The target was a ricin B-type lectin domain from the agglutinin of Ricinus communis. Its site consisted mostly of strands and loops, mixing hydrophobic, polar and charged residues, and the binder was an antibody Fv. All structures and outcomes were computed, not measured in experiments.

Target sequence: TQPFVTTIVGLYGMCLQANSGKVWLEDCTSEKAEQQWALYADGSIRPQQNRDNCLTTDANIKGTVVKILSCGPASSGQRWMFKNDGTILNLYNGLVLDVRRSDPSLKQIIVHPFHGNLNQIWLPL

Starting Fv: VH: QVQLQQSGPRLVRPSQTLSLTCAISGDSSNPRKYAWSWIRQSPSRGLEWLGRTKNLRSPTNDYAVSVKSRITVNPDTSRNQFTLQLNSVTPEDTALYYCARQDLFLYGNGFDYWGQGTLVTVSS VL: QSALTQPASVSGSPGQSITISCTGTSSDDGIYNFVSWYQQHPDKAPKVLLYDVSRRPSGVSSRFSGSKSGNTASLTISGLQAEDQADYHCSSGGSRGQIVFGGGTKLTVL

The two are predicted to dock like this:
């Protein structure tokens, strides 16, 4: 199984970044390892730096901050779908990846019901 | 720099389809990050966004609720243009129509380039 | 769905500062962080003055500034000049991919 390795660009042209189990938007830096993600066929999104860890929503309610946890079974909130409208849908709870309050300085990426504003739009590059 | 040039008829009879074209010229580095919108303006309603086409992963459209049942926005990548079709028009659709560009990532919902405007009259 | 309310008109004398408000219906989900402002002179297309609440494109005078508090965004024009007499529009994102404009504000320079 060979994943697709990519950056994920979101609000304000910033890049999704992972450090120490936390996820946020940071200014894009060429070749920055913390901004690289391995997209697996099983729907998991994993930091390229540690492919045993998965982007996770560990609660089934809107506003839950996503984090990086050890990869587990499909029911663990770690399966995502890149939709054609630019959203990233969590297959367990039906919520989409969202920049909290459209404010990257909060360093909180959450899951939220779909509304389609720019804080829910992502582009793998 | 980008330029938007509009064309289309200026008089449309009630119940017919209003069709406008917006031709895109100039330098554009990444077309997938832009959306292309139609916006109209009338004295009674001010500026009113009608819809857009975007192509982040595949072509998709967003339409204003008020016109959703009657509107189609079509990209034409071979001619570097996009069109508006608004079906079943009434005199309430009389307005000055603009096309406009939106950078989906860097400028939020801002419309940084606008066409020159086309005044469309819907009248018997 | 969001709706944006602007005053119908404002006026000021040359050299003064004026503020135009743009108030939306409540949403805590960040919809109003995407507010843009446009200046429109008669018989001209709108021209973007500010995007993202307060950011100015190249070529826009620093006399134009923006802010937001709660559901209300504000455009402030300092050092008012005769050529500022125009219509001013705000816009923001709404639900389900919508884009919403305010009703517009006519600024008269006295």
């Amino acid at each position: 199984t060979q994943p697709f390795v990519t950056t994920i660009v979101g609000l304000y042209g910033m890049c999704l970044q992972a450090n120490s189990g936390k996820v946020w938007l940071e200014d894009c830096t060429s070749e920055k390892a913390e901004q690289q993600w391995a997209l697996y066929a099983d729907g998991s999104i994993r930091p390229q730096q540690n492919r045993d860890n998965c982007l996770t929503t560990d609660a089934n309610i809107k506003g839950t901050v996503v984090k990086i946890l050890s990869c587990g079974p499909a029911s663990s909130g770690q399966r995502w779908m890149f939709k054609n409208d630019g959203t990233i849908l969590n297959l367990y709870n039906g919520l989409v990846l969202d920049v909290r309050r459209s404010d990257p300085s909060l360093k909180q990426i959450i899951v939220h019901p779909f509304h389609g504003n720019l804080n829910q739009i992502w582009l793998p590059l | 720099q980008v330029q938007l040039q509009q064309s289309g008829p200026r008089l449309v009879r009630p119940s017919q389809t209003l069709s406008l074209t917006c031709a895109i010229s100039g330098d554009s580095s990444n077309p997938r990050k832009y959306a292309w919108s139609w916006i109209r303006q009338s004295p009674s309603r001010g500026l009113e966004w009608l819809g857009r086409t975007k192509n982040l992963r595949s072509p998709t459209n967003d339409y204003a609720v008020s016109v959703k049942s009657r509107i189609t926005v079509n990209p034409d990548t071979s001619r570097n243009q996009f069109t508006l079709q608004l079906n079943s028009v009434t005199p309430e659709d009389t307005a000055l129509y603009y096309c406009a560009r939106q950078d989906l990532f860097l400028y939020g919902n801002g419309f940084d380039y606008w066409g020159q405007g086309t005044l469309v009259t819907v009248s018997s | 769905q969001s709706a944006l309310t602007q005053p119908a008109s404002v006026s000021g004398s040359p050299g003064q500062s004026i503020t135009i408000s743009c108030t939306g219906t409540s949403s805590d989900d960040g919809i109003y962080n995407f507010v843009s402002w446009y200046q429109q002179h008669p018989d001209k297309a709108p021209k973007v003055l500010l995007y993202d609440v307060s950011r100015r494109p190249s070529g826009v005078s620093s006399r134009f500034s923006g802010s937001k508090s709660g559901n209300t965004a504000s455009l402030t024009i300092s050092g008012l000049q005769a050529e500022d007499q125009a219509d001013y529009h705000c816009s923001s994102g709404g639900s389900r991919g919508q884009i919403v404009f305010g009703g517009g504000t006519k600024l008269t320079v006295l």

Numbering runs sequentially along each chain. Binder residues are marked heavy or light, and all others belong to the target.

The first candidate combined heavy Leu106→Thr with light Asn33→Ser and light Arg96→Thr, and was expected to hurt. Light Asn33 had hydrogen-bonded to the Arg101 backbone and rested against Ser102, while light Arg96 had paired its backbone with that of His115. A shorter serine might have missed Arg101, but no reliable pose emerged to show it.

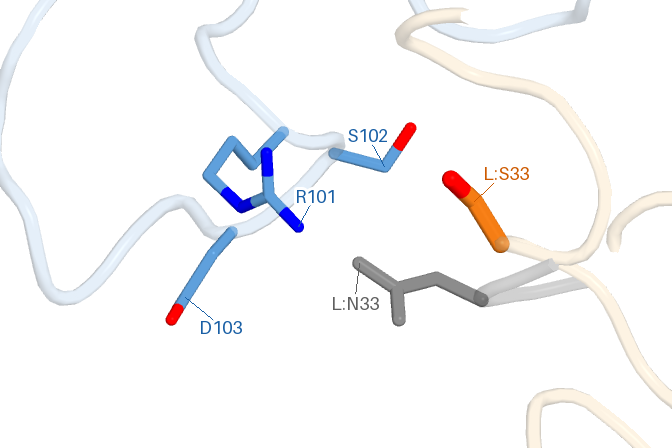
Light Asn33→Ser beside target Arg101, Ser102 and Asp103, with the old side chain gray, the new one orange and the target blue. Each close-up shows one of several predicted models, with close polar atoms joined by dashes; only those that persist from model to model count as bonds in the text.

Heavy Leu104→Ile with heavy Leu106→Thr was also expected to hurt. Heavy Leu104 had packed against Leu118, whereas heavy Leu106 had only grazed Tyr12 and Gly13. Both replacements branch close to the backbone, which may have strained CDR-H3, though their contacts could not be established.

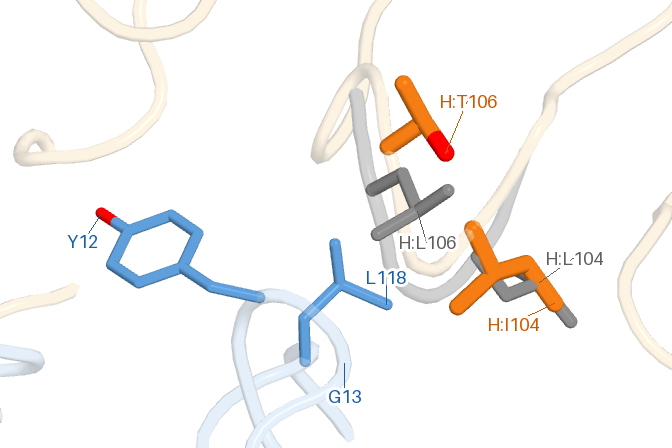
Heavy Leu104→Ile and heavy Leu106→Thr near target Tyr12, Gly13 and Leu118.

Pairing heavy Arg32→Lys with heavy Leu104→Ile was expected to hurt, and left the pose uncertain. Heavy Arg32 had merely brushed Leu123 through Leu125. A second setback with isoleucine suggested that leucine's shape suited Leu118 better, although that substitution was never tested alone.

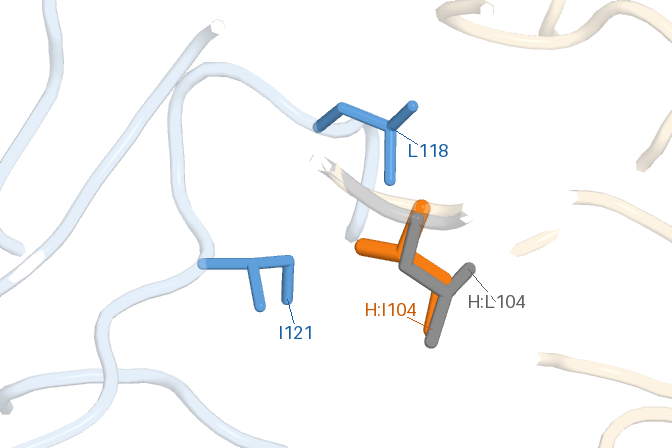
Heavy Leu104→Ile with target Leu118 and Ile121.

The next candidate carried heavy Lys33→Phe, Arg57→Tyr, Ser58→Thr and Gly110→Ala, a set expected to hurt. Heavy Arg57 had lain against Phe82 and Asn84, and heavy Ser58 had hydrogen-bonded to Asn84. The other two positions had lacked steady contacts, so a disturbed CDR-H2 was plausible, but there was no dependable structure to check.

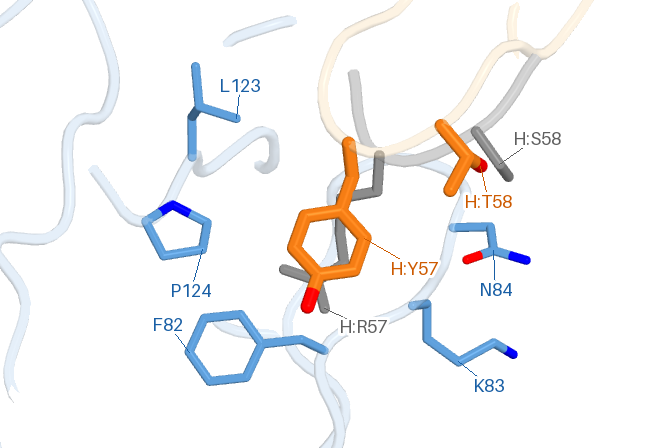
Heavy Arg57→Tyr and heavy Ser58→Thr beside target Phe82, Lys83 and Asn84.

Light Ile31→Asp together with light Arg96→Asn was expected to help greatly. The isoleucine had scarcely reached Asn117. The aspartate hydrogen-bonded to His115, Asn119 and the Arg101 backbone, packed against His112, and bonded through its own backbone to Ser102 and Asn119. This pocket, rich in hydrogen-bond donors, appeared to suit a carboxylate despite the nearby negative charge of Asp98. Light Asn96 simply kept the backbone bond to His115, so the contacts pointed toward the aspartate without isolating its effect. Both substitutions entered the running best.

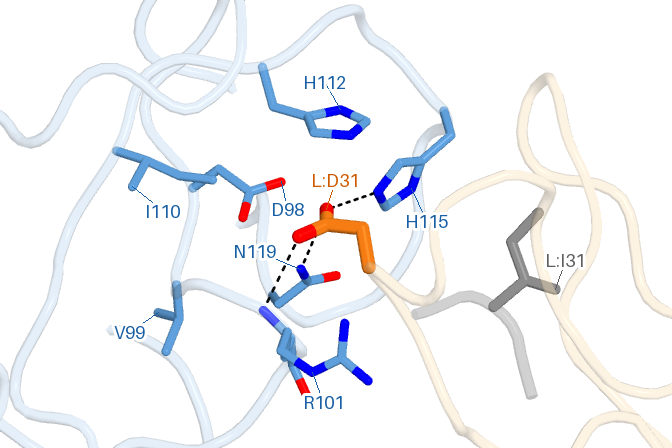
Light Ile31→Asp among target Asp98, Arg101, His112, His115 and Asn119, with the old binder laid onto the new pose.

Heavy Lys54→Leu and heavy Leu106→Lys came with the reversions light Asp31→Ile and light Asn96→Arg, and were expected to hurt badly. The restored isoleucine lay against His115 and Asn117, with a backbone bond to the latter, but the aspartate's network was gone. Heavy Leu54 also lost the lysine's contact with Asp85, so either loss could have contributed.

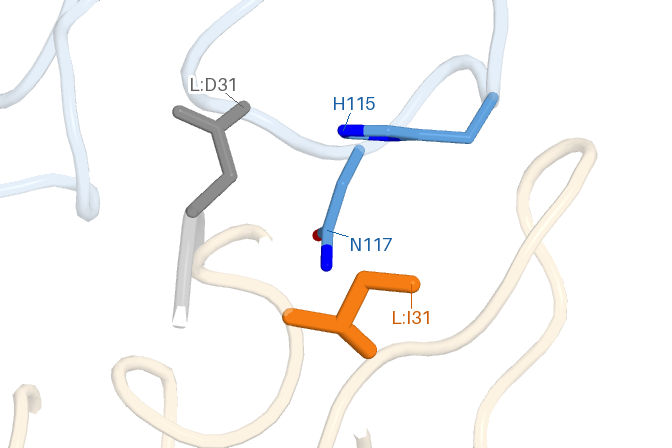
Light Asp31→Ile near target His115 and Asn117, with the old binder superimposed on the new pose.

A candidate with heavy Thr60→Lys and light Gly94→Gln was expected to hurt severely. The threonine had touched Asn84, and the glycine's backbone had hydrogen-bonded to Asn117. Longer side chains may have crowded these spots, but the complex could not be modelled with confidence.

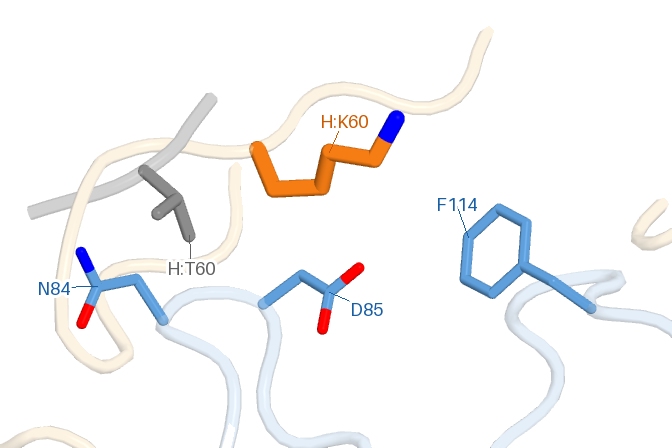
Heavy Thr60→Lys with target Asn84, Asp85 and Phe114.

Together, heavy Arg57→His, light Gly30→Tyr and light Asp31→Gln were expected to hurt greatly. In the running best, heavy Arg57 hydrogen-bonded to the backbones of Phe82, Lys83, Gly86, Thr87 and Trp122. Histidine probably lacked the reach and donors for that role, while glutamine removed the charge of light Asp31. No trustworthy pose distinguished these explanations.

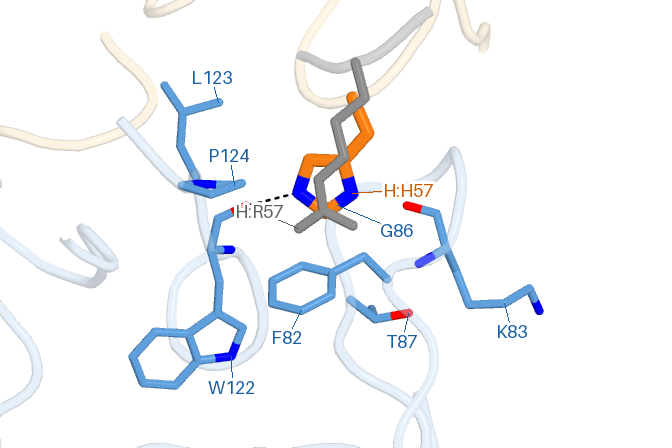
Heavy Arg57→His among target Phe82, Lys83, Gly86, Thr87 and Trp122.

Heavy Arg57→Tyr and heavy Leu106→Tyr, joined by light Gly30→Asp and light Asp31→Val, were expected to hurt considerably. Heavy Tyr57 packed broadly but kept only the Trp122 bond from the arginine's network. The pose shifted, and light Asp30 took over the bonds to Arg101, His115 and Asn119, leaving light Val31 against His115. Keeping an aspartate in that pocket was apparently not enough to offset the other changes.

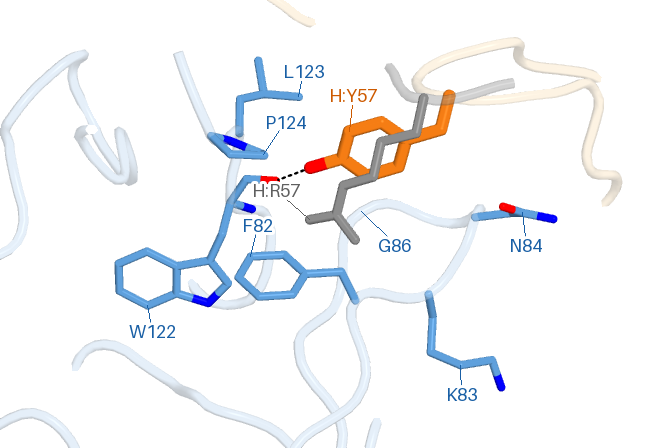
Heavy Arg57→Tyr beside target Lys83, Asn84, Gly86 and Trp122.

Next came heavy Leu56→Tyr with light Asp29→Ser, expected to hurt substantially. The leucine had made hydrophobic contact with Ile121, and the aspartate had formed a salt bridge with Lys62 and a hydrogen bond with His112. Added bulk or lost charge might have been responsible, but the new arrangement remained unresolved.

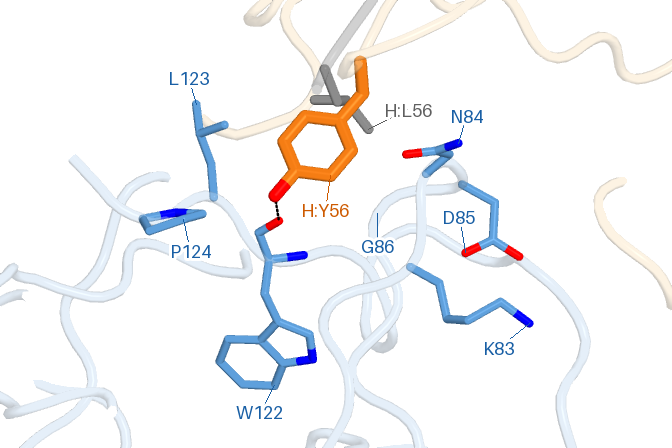
Heavy Leu56→Tyr near target Asn84, Gly86 and Trp122.

The combination of heavy Arg57→Gly, heavy Phe105→Val, light Gly30→Asp and light Gly93→Arg was expected to hurt badly, and gave no credible pose. Glycine removed the side chain that had bonded to the target backbone around Gly86. Valine probably could not cover the hydrophobic surface that heavy Phe105 had occupied across Gly10, Ile121 and Leu123.

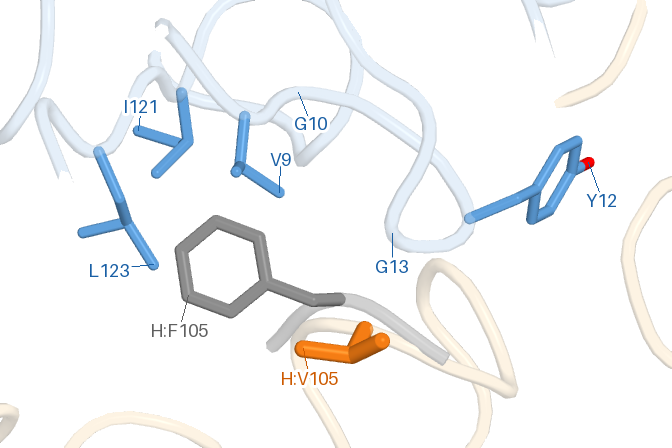
Heavy Phe105→Val with target Val9, Gly10, Ile121 and Leu123.

Heavy Asn30→Asp, heavy Gln102→Thr and light Gly97→Asn were expected to help. Light Asn97 preserved the backbone pairing with His115 and added packing against Phe114, which offered a possible explanation. Neither new heavy residue contacted the target steadily here, though indirect effects could not be excluded. All three were carried forward.

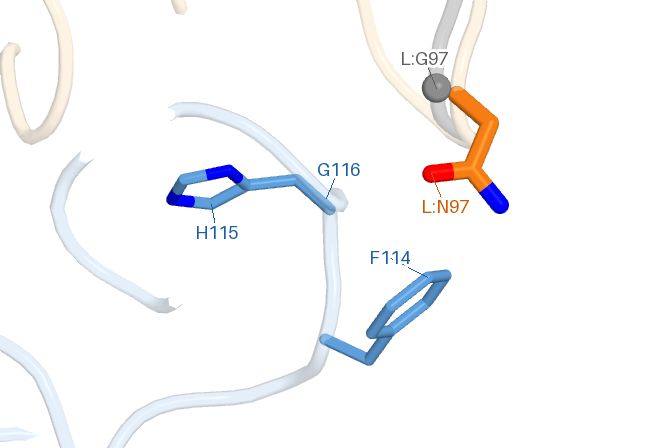
Light Gly97→Asn beside target Phe114, His115 and Gly116.

With heavy Arg57→Gln, heavy Ser58→Leu and light Gly93→Gln, the following candidate was expected to hurt greatly. Heavy Gln57 still touched Asn84 but no longer Phe82, and heavy Leu58 lacked the hydroxyl that had bonded to Asn84. Light Gln93 gained hydrogen bonds to Gly116 and Asn117, which seemingly did not compensate.

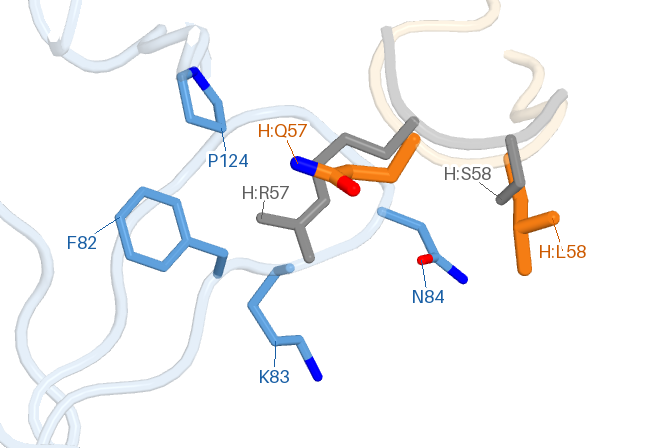
Heavy Arg57→Gln and heavy Ser58→Leu near target Phe82 and Asn84.

Heavy Leu106→Gly with light Gly30→Asp was expected to make little difference. Heavy Gly106 skimmed Tyr12 as the leucine had. Light Asp30 gained hydrogen bonds to His115 and Asn119 near the like-charged Asp98, while the Lys62 salt bridge passed from light Asp29 to light Asp28. The loop seemed to have traded contacts without net gain, and the running best stood.

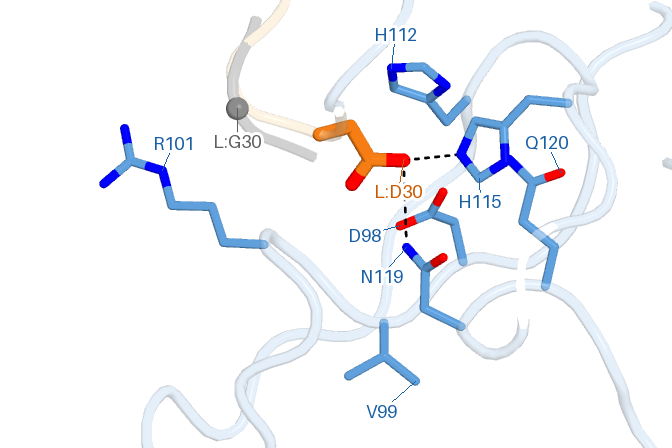
Light Gly30→Asp among target Asp98, His112, His115 and Asn119.

Heavy Leu106→Gly and light Gly30→Asp returned alongside heavy Ala35→Met and heavy Gly110→Ala, and this set was expected to help. Heavy Met35 reached the hydrophobic Leu118, which the alanine had not, while heavy Ala110 made no steady contact. Where light Gly30 had only grazed Arg101, the aspartate now paired backbones with it and formed a salt bridge with Arg100. Comparison with the previous candidate implicated the two added heavy substitutions, without separating them. All four were kept.

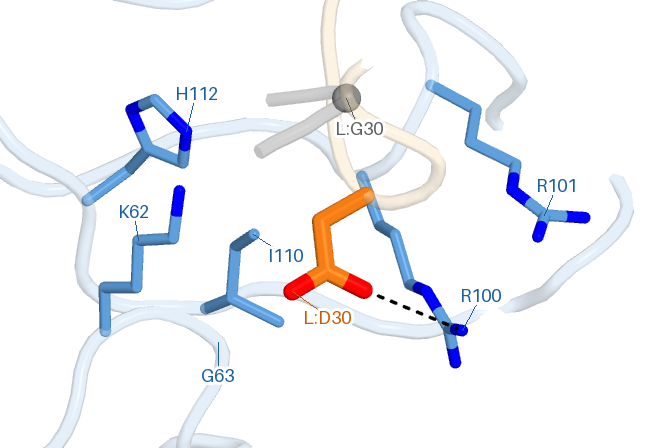
Light Gly30→Asp near target Lys62, Arg100 and Arg101, with the old binder laid onto the new pose.

That candidate was the best overall, and its accumulated substitutions were expected to help greatly relative to the start. It carried heavy Asn30→Asp, Ala35→Met, Gln102→Thr, Leu106→Gly and Gly110→Ala, with light Gly30→Asp, Ile31→Asp, Arg96→Asn and Gly97→Asn.

Final Fv: VH: QVQLQQSGPRLVRPSQTLSLTCAISGDSSDPRKYMWSWIRQSPSRGLEWLGRTKNLRSPTNDYAVSVKSRITVNPDTSRNQFTLQLNSVTPEDTALYYCARTDLFGYGNAFDYWGQGTLVTVSS VL: QSALTQPASVSGSPGQSITISCTGTSSDDDDYNFVSWYQQHPDKAPKVLLYDVSRRPSGVSSRFSGSKSGNTASLTISGLQAEDQADYHCSSGGSNNQIVFGGGTKLTVL

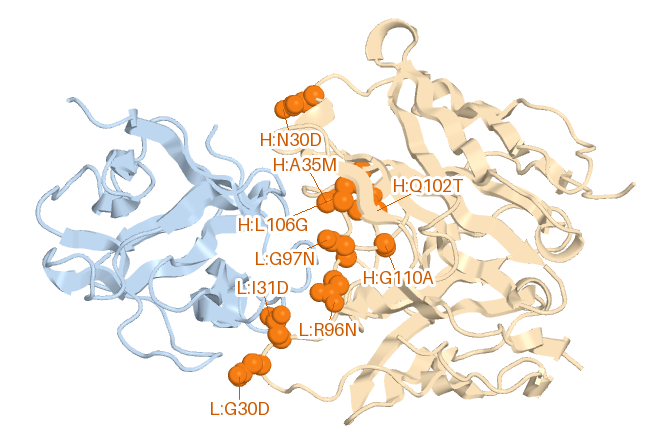
The whole final complex, with the target pale blue, the binder pale orange and side chains that differ from the start as orange spheres.

The predictions favored an acidic CDR-L1, with light Asp31 accepting hydrogen bonds from His115 and Asn119, and neighboring aspartates meeting Lys62 and Arg100. In CDR-L3, light Gly94, Asn96 and Asn97 held Asn117 and His115 through backbone bonds, with light Asn97 also touching Phe114. On the heavy chain, the models preferred the long, donor-rich heavy Arg57 against the target backbone around Gly86. They also placed hydrophobic side chains, heavy Met35, Leu56, Leu104 and Phe105, over Leu118, Ile121 and Leu123.

They disfavored every candidate that replaced heavy Arg57 or removed the charge of light Asp29 or light Asp31. The same held for β-branched residues at heavy 104 or 105, tyrosine at heavy 56, and long side chains at light 93 or 94. Because substitutions always came in groups, these warnings applied more firmly to the combinations than to any single residue.